# Editing a minibinder against a transcriptional repressor

The target was a transcriptional repressor, or possibly one domain of it: MKKEEYIQSLKKSKYKITPQRIGVIDYLNRQPGHFTAEDVYRNVKKVETTITQATVYNVLRVLKNSGAITSFEADGQTWFETNLEFHGNLVCRKCGKIEDVQLDPESIKTSELLGDRKVESATLIMSGLCSDCARKESLDHQ

The starting minibinder was: SIIELDVRASLRAYGPAHPHLPPSDVVIYRRLRAPTPELMKEKIQAVLREFQRRFAERLDEAKAQ

A model of the two together, with the target as the first chain:
Amino acid sequence: MKKEEYIQSLKKSKYKITPQRIGVIDYLNRQPGHFTAEDVYRNVKKVETTITQATVYNVLRVLKNSGAITSFEADGQTWFETNLEFHGNLVCRKCGKIEDVQLDPESIKTSELLGDRKVESATLIMSGLCSDCARKESLDHQ
Amino acid sequence: SIIELDVRASLRAYGPAHPHLPPSDVVIYRRLRAPTPELMKEKIQAVLREFQRRFAERLDEAKAQ
Repeated sequence: MKKEEYIQSLKKSKYKITPQRIGVIDYLNRQPGHFTAEDVYRNVKKVETTITQATVYNVLRVLKNSGAITSFEADGQTWFETNLEFHGNLVCRKCGKIEDVQLDPESIKTSELLGDRKVESATLIMSGLCSDCARKESLDHQ
Repeated sequence: SIIELDVRASLRAYGPAHPHLPPSDVVIYRRLRAPTPELMKEKIQAVLREFQRRFAERLDEAKAQ
């Protein structure tokens, strides 16, 4: 259960479980794909009107540091996601949309790597045009 | 028209028992160009094969120590 895992991660980091922090966890439990701290804030504020951007960021940071979610940098922003399986991320350099790219990561079995070494991060980031922007650019060249 | 894609694949690992040692990295950067999405997919797959090969080599080097 992802929700209980998130709650335990906060407790292990000495955070009290408040209604505002539960609001963030509930947003994550809906599996929102790729999101920023601002996306979380806007959605949670609708229900927990006293939530601050700082609270949102701190919850996301704790969960990232515990390995419950992942993040990467694209277009000057920090993006988060709840999908911990290795996959590609296509960032559209025109509209900023992020799309998952299916990959075959069998050769990347990080638990067996380098003796006692542990994987800190594994990312595949691609920058290009999404299908919509690529189609629009093709029409502009005609 | 030409499809262009910048690809960055990275993996970083370090040992918790030896936190002062530098991390082990595999990083690939490629700029890919292709006239069709089908050819672009082939080029992306080639980058992934190279990434996997370099990763396997990194693992073999670590085991040899």

Every structure and binding outcome here was predicted by computation, and none was measured.

## Round 1: P22E

P22E was predicted to be harmless, and the starting design remained the template, the best design so far and the basis for the next edit. In a binder loop, P22 had formed a backbone hydrogen bond with target R117. E22 could not be placed reliably, so the contacts offered no explanation for this tolerance.

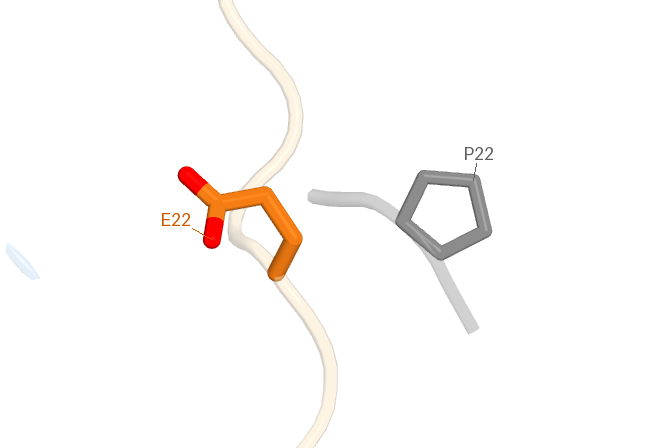
P22E laid onto the earlier design's pose, with the old side chain gray and the new one orange; target residues, blue in close-ups, are too distant to appear here. Dashes in these pictures mark polar contacts in a single prediction; some don't hold up in repeat predictions, and the text doesn't count them.

## Round 2: R8M and A62W

R8M with A62W left predicted affinity about the same, and neither edit was kept. On the binder's first strand, M8 preserved the backbone hydrogen bond that R8 had made to target I125, a kind of bond that needs no particular side chain. On the binder's helix, A62 had lacked a steady partner, whereas W62 rested against target R117. Binder P16 also met target D116, but the added contacts brought no evident benefit.

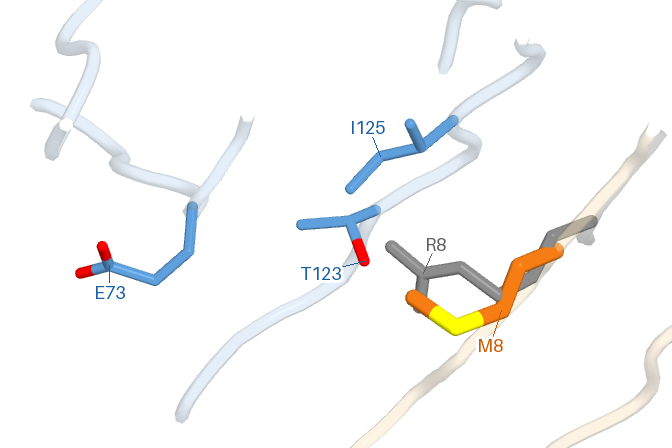
R8M with target E73, T123 and I125.

## Round 3: L5A and D6N

Together, L5A and D6N were predicted to be harmful, so the template stood. On the binder's first strand, L5 had lain against target M126, and D6 had paired with the backbone of target S127. Neither replacement had a dependable modelled position. Shortening leucine may have removed useful hydrophobic contact, but the pair also removed a negative charge, and the two effects could not be separated.

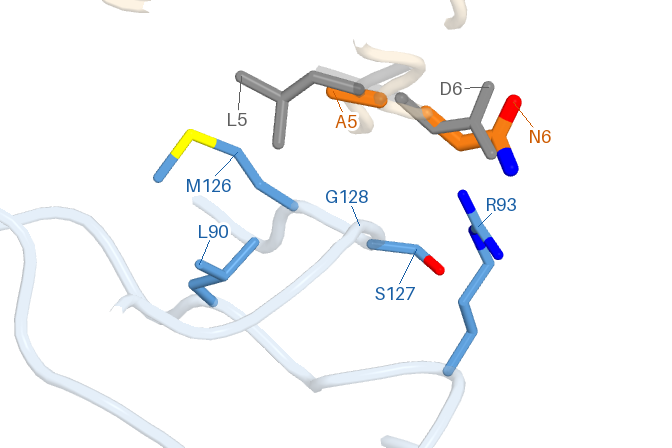
L5A and D6N with target L90, R93, M126, S127 and G128.

## Round 4: R58I

R58I made no appreciable difference to predicted affinity and was set aside. R58, on the binder's helix, had made no consistent target contact, and I58 only grazed target R117. Binder P16 again picked up target D116. Position 58 seemed too peripheral for the exchange of a charged side chain for a hydrophobic one to matter.

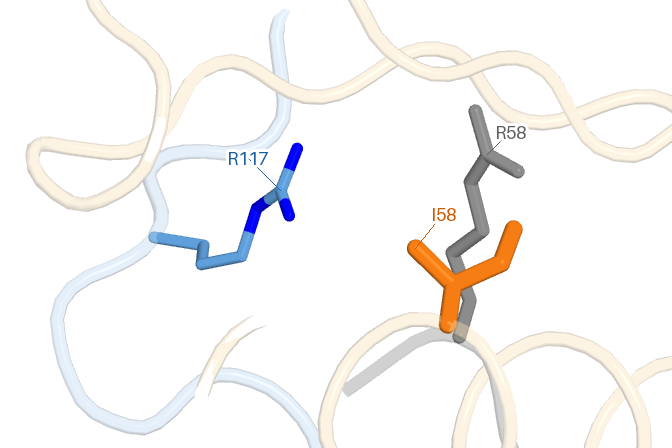
R58I with target R117, the old binder laid onto the new pose.

## Round 5: Q45Y

With Q45Y, predicted affinity was higher, and this variant became the template. Q45, on the binder's helix, had had no lasting contact with the target. Y45 lay against target L103, D104 and S107 and hydrogen-bonded to the backbone of D104. Tyrosine plausibly suited this partly hydrophobic, partly polar patch because it offers both a broad ring and a hydroxyl group. Elsewhere, binder Y14 gained contact with target K118, and binder K41 formed a hydrogen bond to the backbone of target Q102.

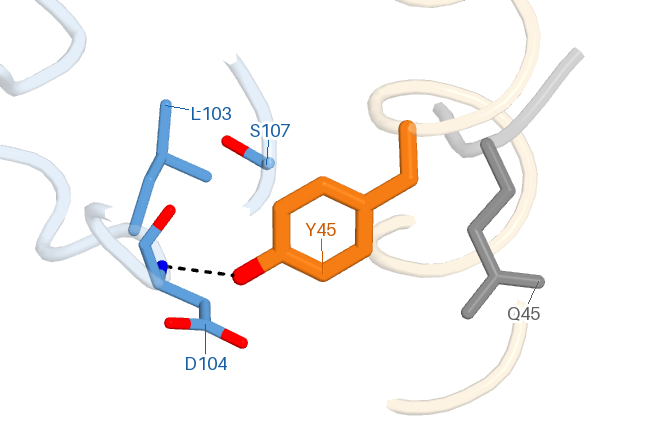
Q45Y with target L103, D104 and S107, the old binder laid onto the new pose.

## Round 6: K41M and F55V

The combination of K41M and F55V was predicted to be helpful, and both helix edits joined Y45 in the template. Binder M41 traded the lysine's hydrogen bond to target Q102 for hydrophobic contact with target V101. Binder F55 had leaned on target L113 and L114, while the smaller V55 just reached L114.

Binder L48 also gained target L103, while binder Y14 and P16 lost their packing against target K118. A flexible, nonpolar methionine is a reasonable partner for valine, and less bulk at position 55 may have let the helix settle differently. Neither edit was tried alone, so the credit belonged to the pair.

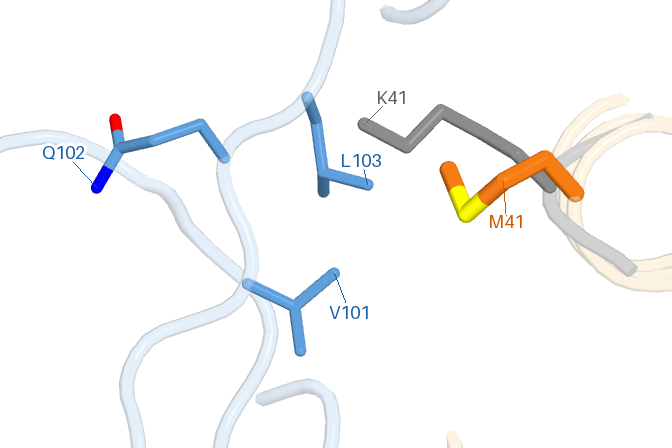
K41M with target V101, Q102 and L103.

## Round 7: K63I

Predicted affinity held steady with K63I, which was not carried forward. Neither lysine nor isoleucine engaged the target consistently from this position near the end of the binder's helix, which probably explained the indifference. Binder Y14 regained its packing against target K118 without a noticeable benefit.

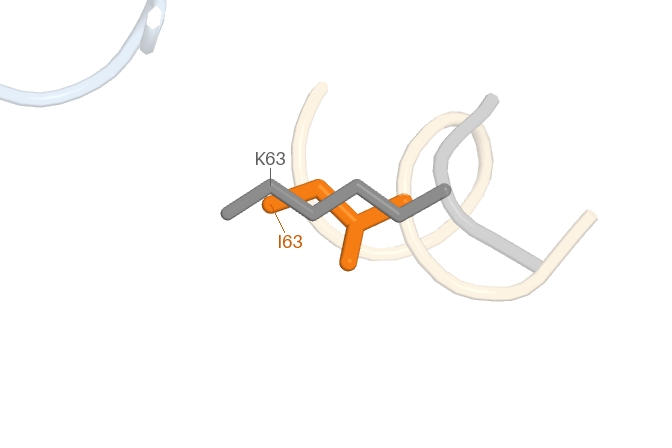
K63I, with no target residue near enough to be drawn.

## Round 8: F51I

F51I gave much higher predicted affinity and entered the template. The residue's own contacts did not explain this: F51, on the binder's helix, had only brushed target T110, and I51 had no stable target partner at all.

The other changes lay elsewhere. Binder R12 gained a salt bridge with target E120, binder Y14 and P16 settled against target K118, and binder L59 lost target L114. One possible reading is that replacing the bulky ring changed how the binder's helix and strands fitted together, improving the surface they presented.

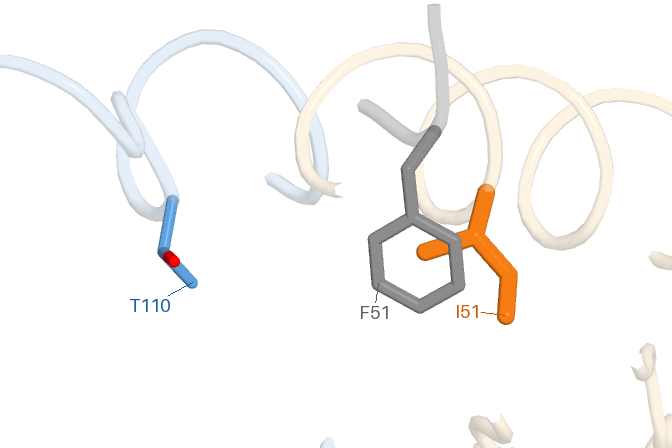
F51I with target T110.

## Round 9: R8E and Y14R

R8E and Y14R were predicted to be harmless as a pair, and the template was unchanged. Binder E8 kept the strand pairing with target I125 but lost the arginine's hydrogen bond to the backbone of target E73. Further along that strand, R14 retained the backbone bond to target K118 and the contact with target E120, exchanging the tyrosine's packing against K118 for a salt bridge with E120.

Binder P16 gained target D116, binder Q52 bonded to the backbone of target T110, and binder A56 lost target R117. These exchanges may have balanced out, or mattered little while the backbone pairing held.

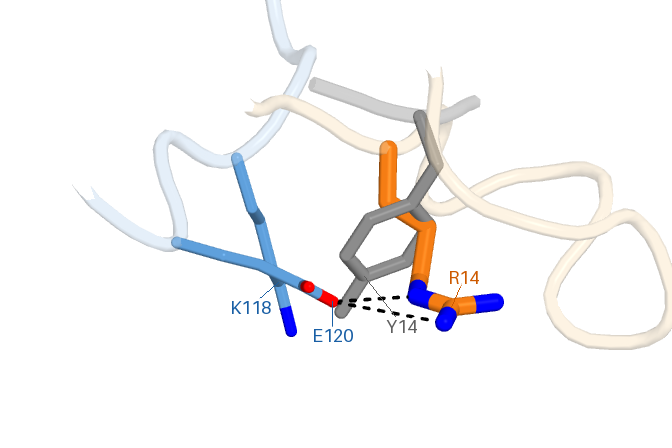
Y14R with target K118 and E120.

## Round 10: Y45N and Q52N

Predicted affinity was lower after Y45N and Q52N, and both helix edits were dropped. Binder Y45 had covered target L103, D104, S107 and I108 and bonded to the D104 backbone, whereas N45 only skimmed D104 and S107. Binder Q52 had hydrogen-bonded to target T110 and the I108 backbone while lying against T110, L113 and L114. The shorter N52 instead bonded to the backbone of target S107 and touched I108 and S111.

Binder M41, R49 and A56 lost target V101, L113 and R117, respectively, although binder L48 gained target S107 and binder V55 gained target L114. A cost from removing the tyrosine would agree with round 5, but Q52N could also have contributed.

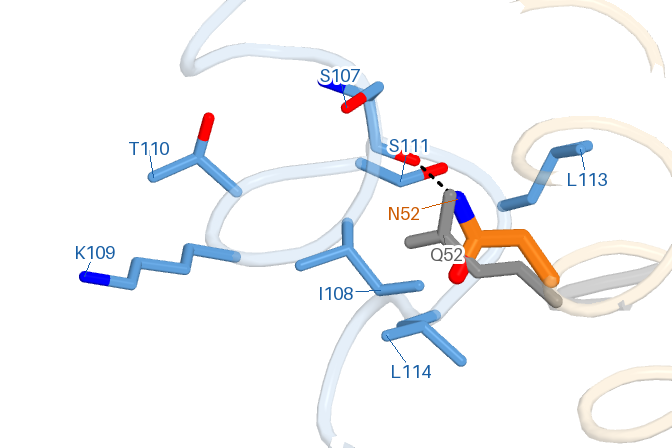
Q52N with target S107, I108, K109, T110, S111, L113 and L114.

## Round 11: A9V and Y14R

A9V with Y14R produced no real shift in predicted affinity, so neither was retained. On the binder's first strand, V9 made only glancing contact with target T123 and L124, just as alanine had. Binder R14 again formed a salt bridge with target E120 and gave up side-chain contact with target K118. Binder P16 switched from target K118 to D116, and binder A56 lost target R117. The salt bridge may have added little because exposed charges already interact well with water.

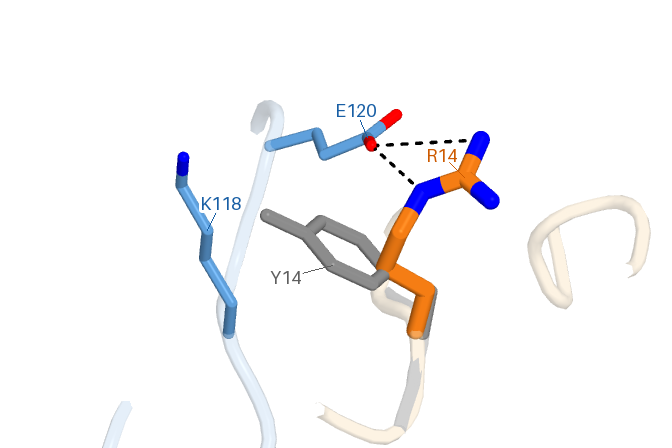
Y14R beside target K118 and E120.

## Round 12: L5P and R49N

L5P and R49N together were predicted to be very harmful, and the template stayed. Binder L5 had lightly touched target L90, M126, S127 and G128, while P5 brushed only M126 and S127. On the binder's helix, N49 kept a hydrogen bond to the backbone of target S107 and added one to that of K109, but lost the arginine's packing against target K109 and L113.

Binder Y14 and A56 lost packing against target K118 and R117, while binder P16 gained target D116 and binder Q52 bonded to the target T110 backbone. Proline lacks a backbone NH and often distorts strands, and asparagine lacks arginine's reach, so either edit could have done the damage.

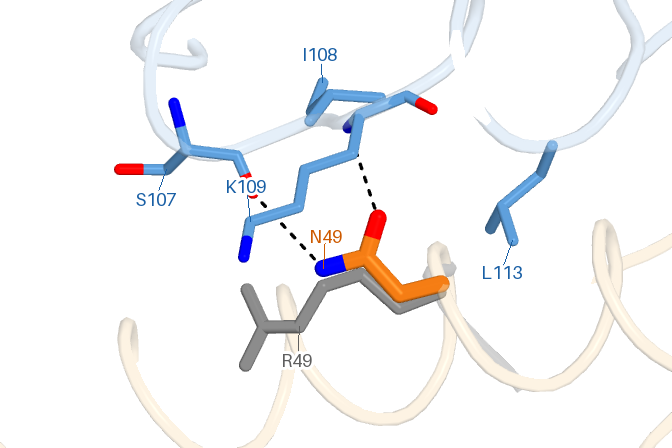
R49N with target S107, I108, K109 and L113.

## Round 13: Y14D

Y14D was predicted to be harmless, though it was not adopted. Binder D14 kept the backbone bond to target K118 but lost the ring's contact with it, and placed a negative charge near the likewise negative target E120. Binder P16, R53 and A56 lost target K118, L113 and R117, respectively, while binder Q52 bonded to the target T110 backbone. Since tyrosine, arginine and aspartate were all tolerated, position 14 probably contributed mainly through its backbone.

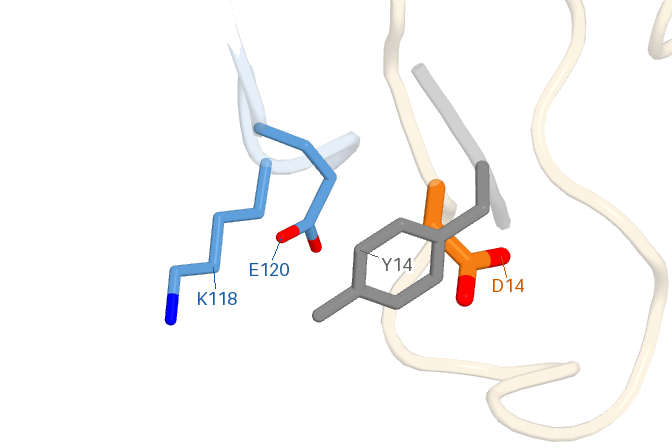
Y14D with target K118 and E120.

## Round 14: L5R and R8E

The variant carrying L5R and R8E had much lower predicted affinity and was discarded. In the template, binder L5 had sat loosely by target L90 and M126 to G128, and binder R8 had bonded to the backbones of target E73 and I125. The placement of both new residues was too uncertain to interpret. Because R8E had been tolerated in round 9, suspicion fell on L5R, which may have put a charge beside hydrophobic target side chains. An effect of the combination remained possible.

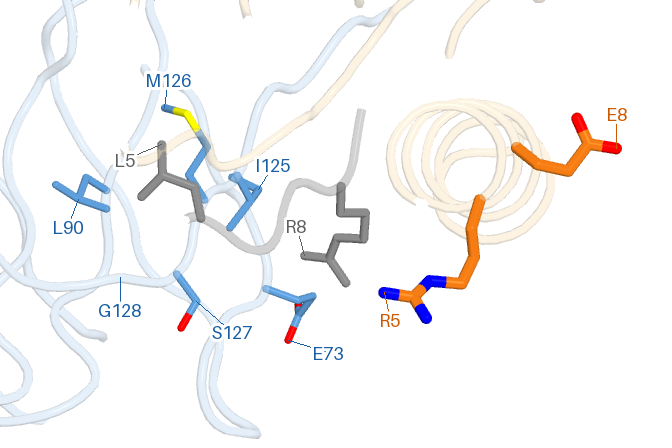
L5R and R8E laid onto the earlier design's pose, with target E73, L90, I125, M126, S127 and G128.

## Round 15: V7L

After V7L, predicted affinity was essentially unchanged, and the template kept its valine. On the binder's first strand, V7 had contacted target M126, and the longer L7 reached target L124 as well. Binder Q52 also gained the bond to the target T110 backbone. This hydrophobic patch appeared to accept either aliphatic side chain.

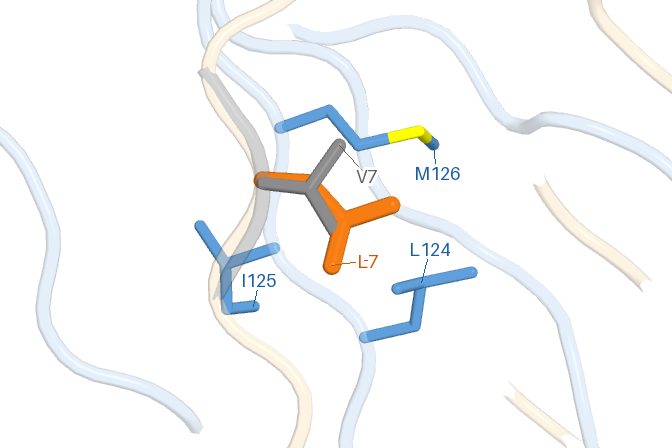
V7L with target L124, I125 and M126.

## Round 16: R8A

R8A was predicted to be harmless and left the template as it was. Binder A8 lost the hydrogen bond to target E73 but maintained the backbone pairing with target I125. Alongside rounds 2 and 9, this suggested that the arginine side chain was dispensable, and it strengthened the case against L5R in round 14.

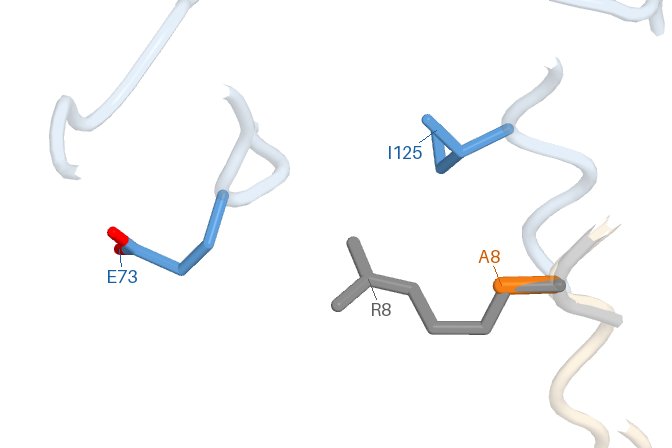
R8A with target E73 and I125.

## The final design and what the target wants

The best design was the template from round 8, which carried K41M, Q45Y, F51I and F55V and had much higher predicted affinity than the start: SIIELDVRASLRAYGPAHPHLPPSDVVIYRRLRAPTPELMMEKIYAVLREIQRRVAERLDEAKAQ

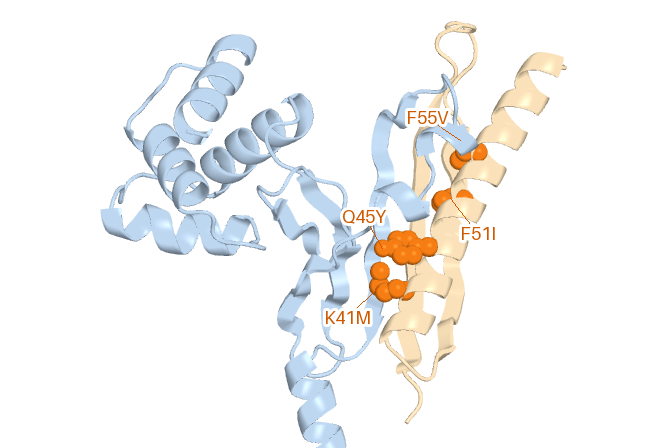
The whole final complex, with the target pale blue, the binder pale orange and the side chains that differ from the start as orange spheres.

The predictions favored a binder that paired one strand with the target and laid a helix alongside. Binder positions 6, 8, 10, 12 and 14 made backbone hydrogen bonds along the target strand from S127 to K118, and the side chains at 8 and 14 could vary widely. Hydrophobic residues accompanied this pairing: binder V7 (or leucine) and I44 met target M126, binder L11 met target V119 and A122, and binder L48 met target L103, I108 and L124.

On the binder's helix, the predictions favored tyrosine at 45 against target L103 to I108, isoleucine over phenylalanine at 51 despite its lack of steady target contact, and methionine at 41 combined with valine at 55. The long polar side chains of binder R49 and Q52 supplied both hydrogen bonds and packing across target S107 to L114.

The changes to avoid were replacing binder L5 with alanine, proline or arginine, and shortening binder positions 45, 49 or 52 to asparagine, although each was tested only alongside a second edit. Adding hydrophobic side chains at binder positions 58, 62 or 63 brought no predicted gain.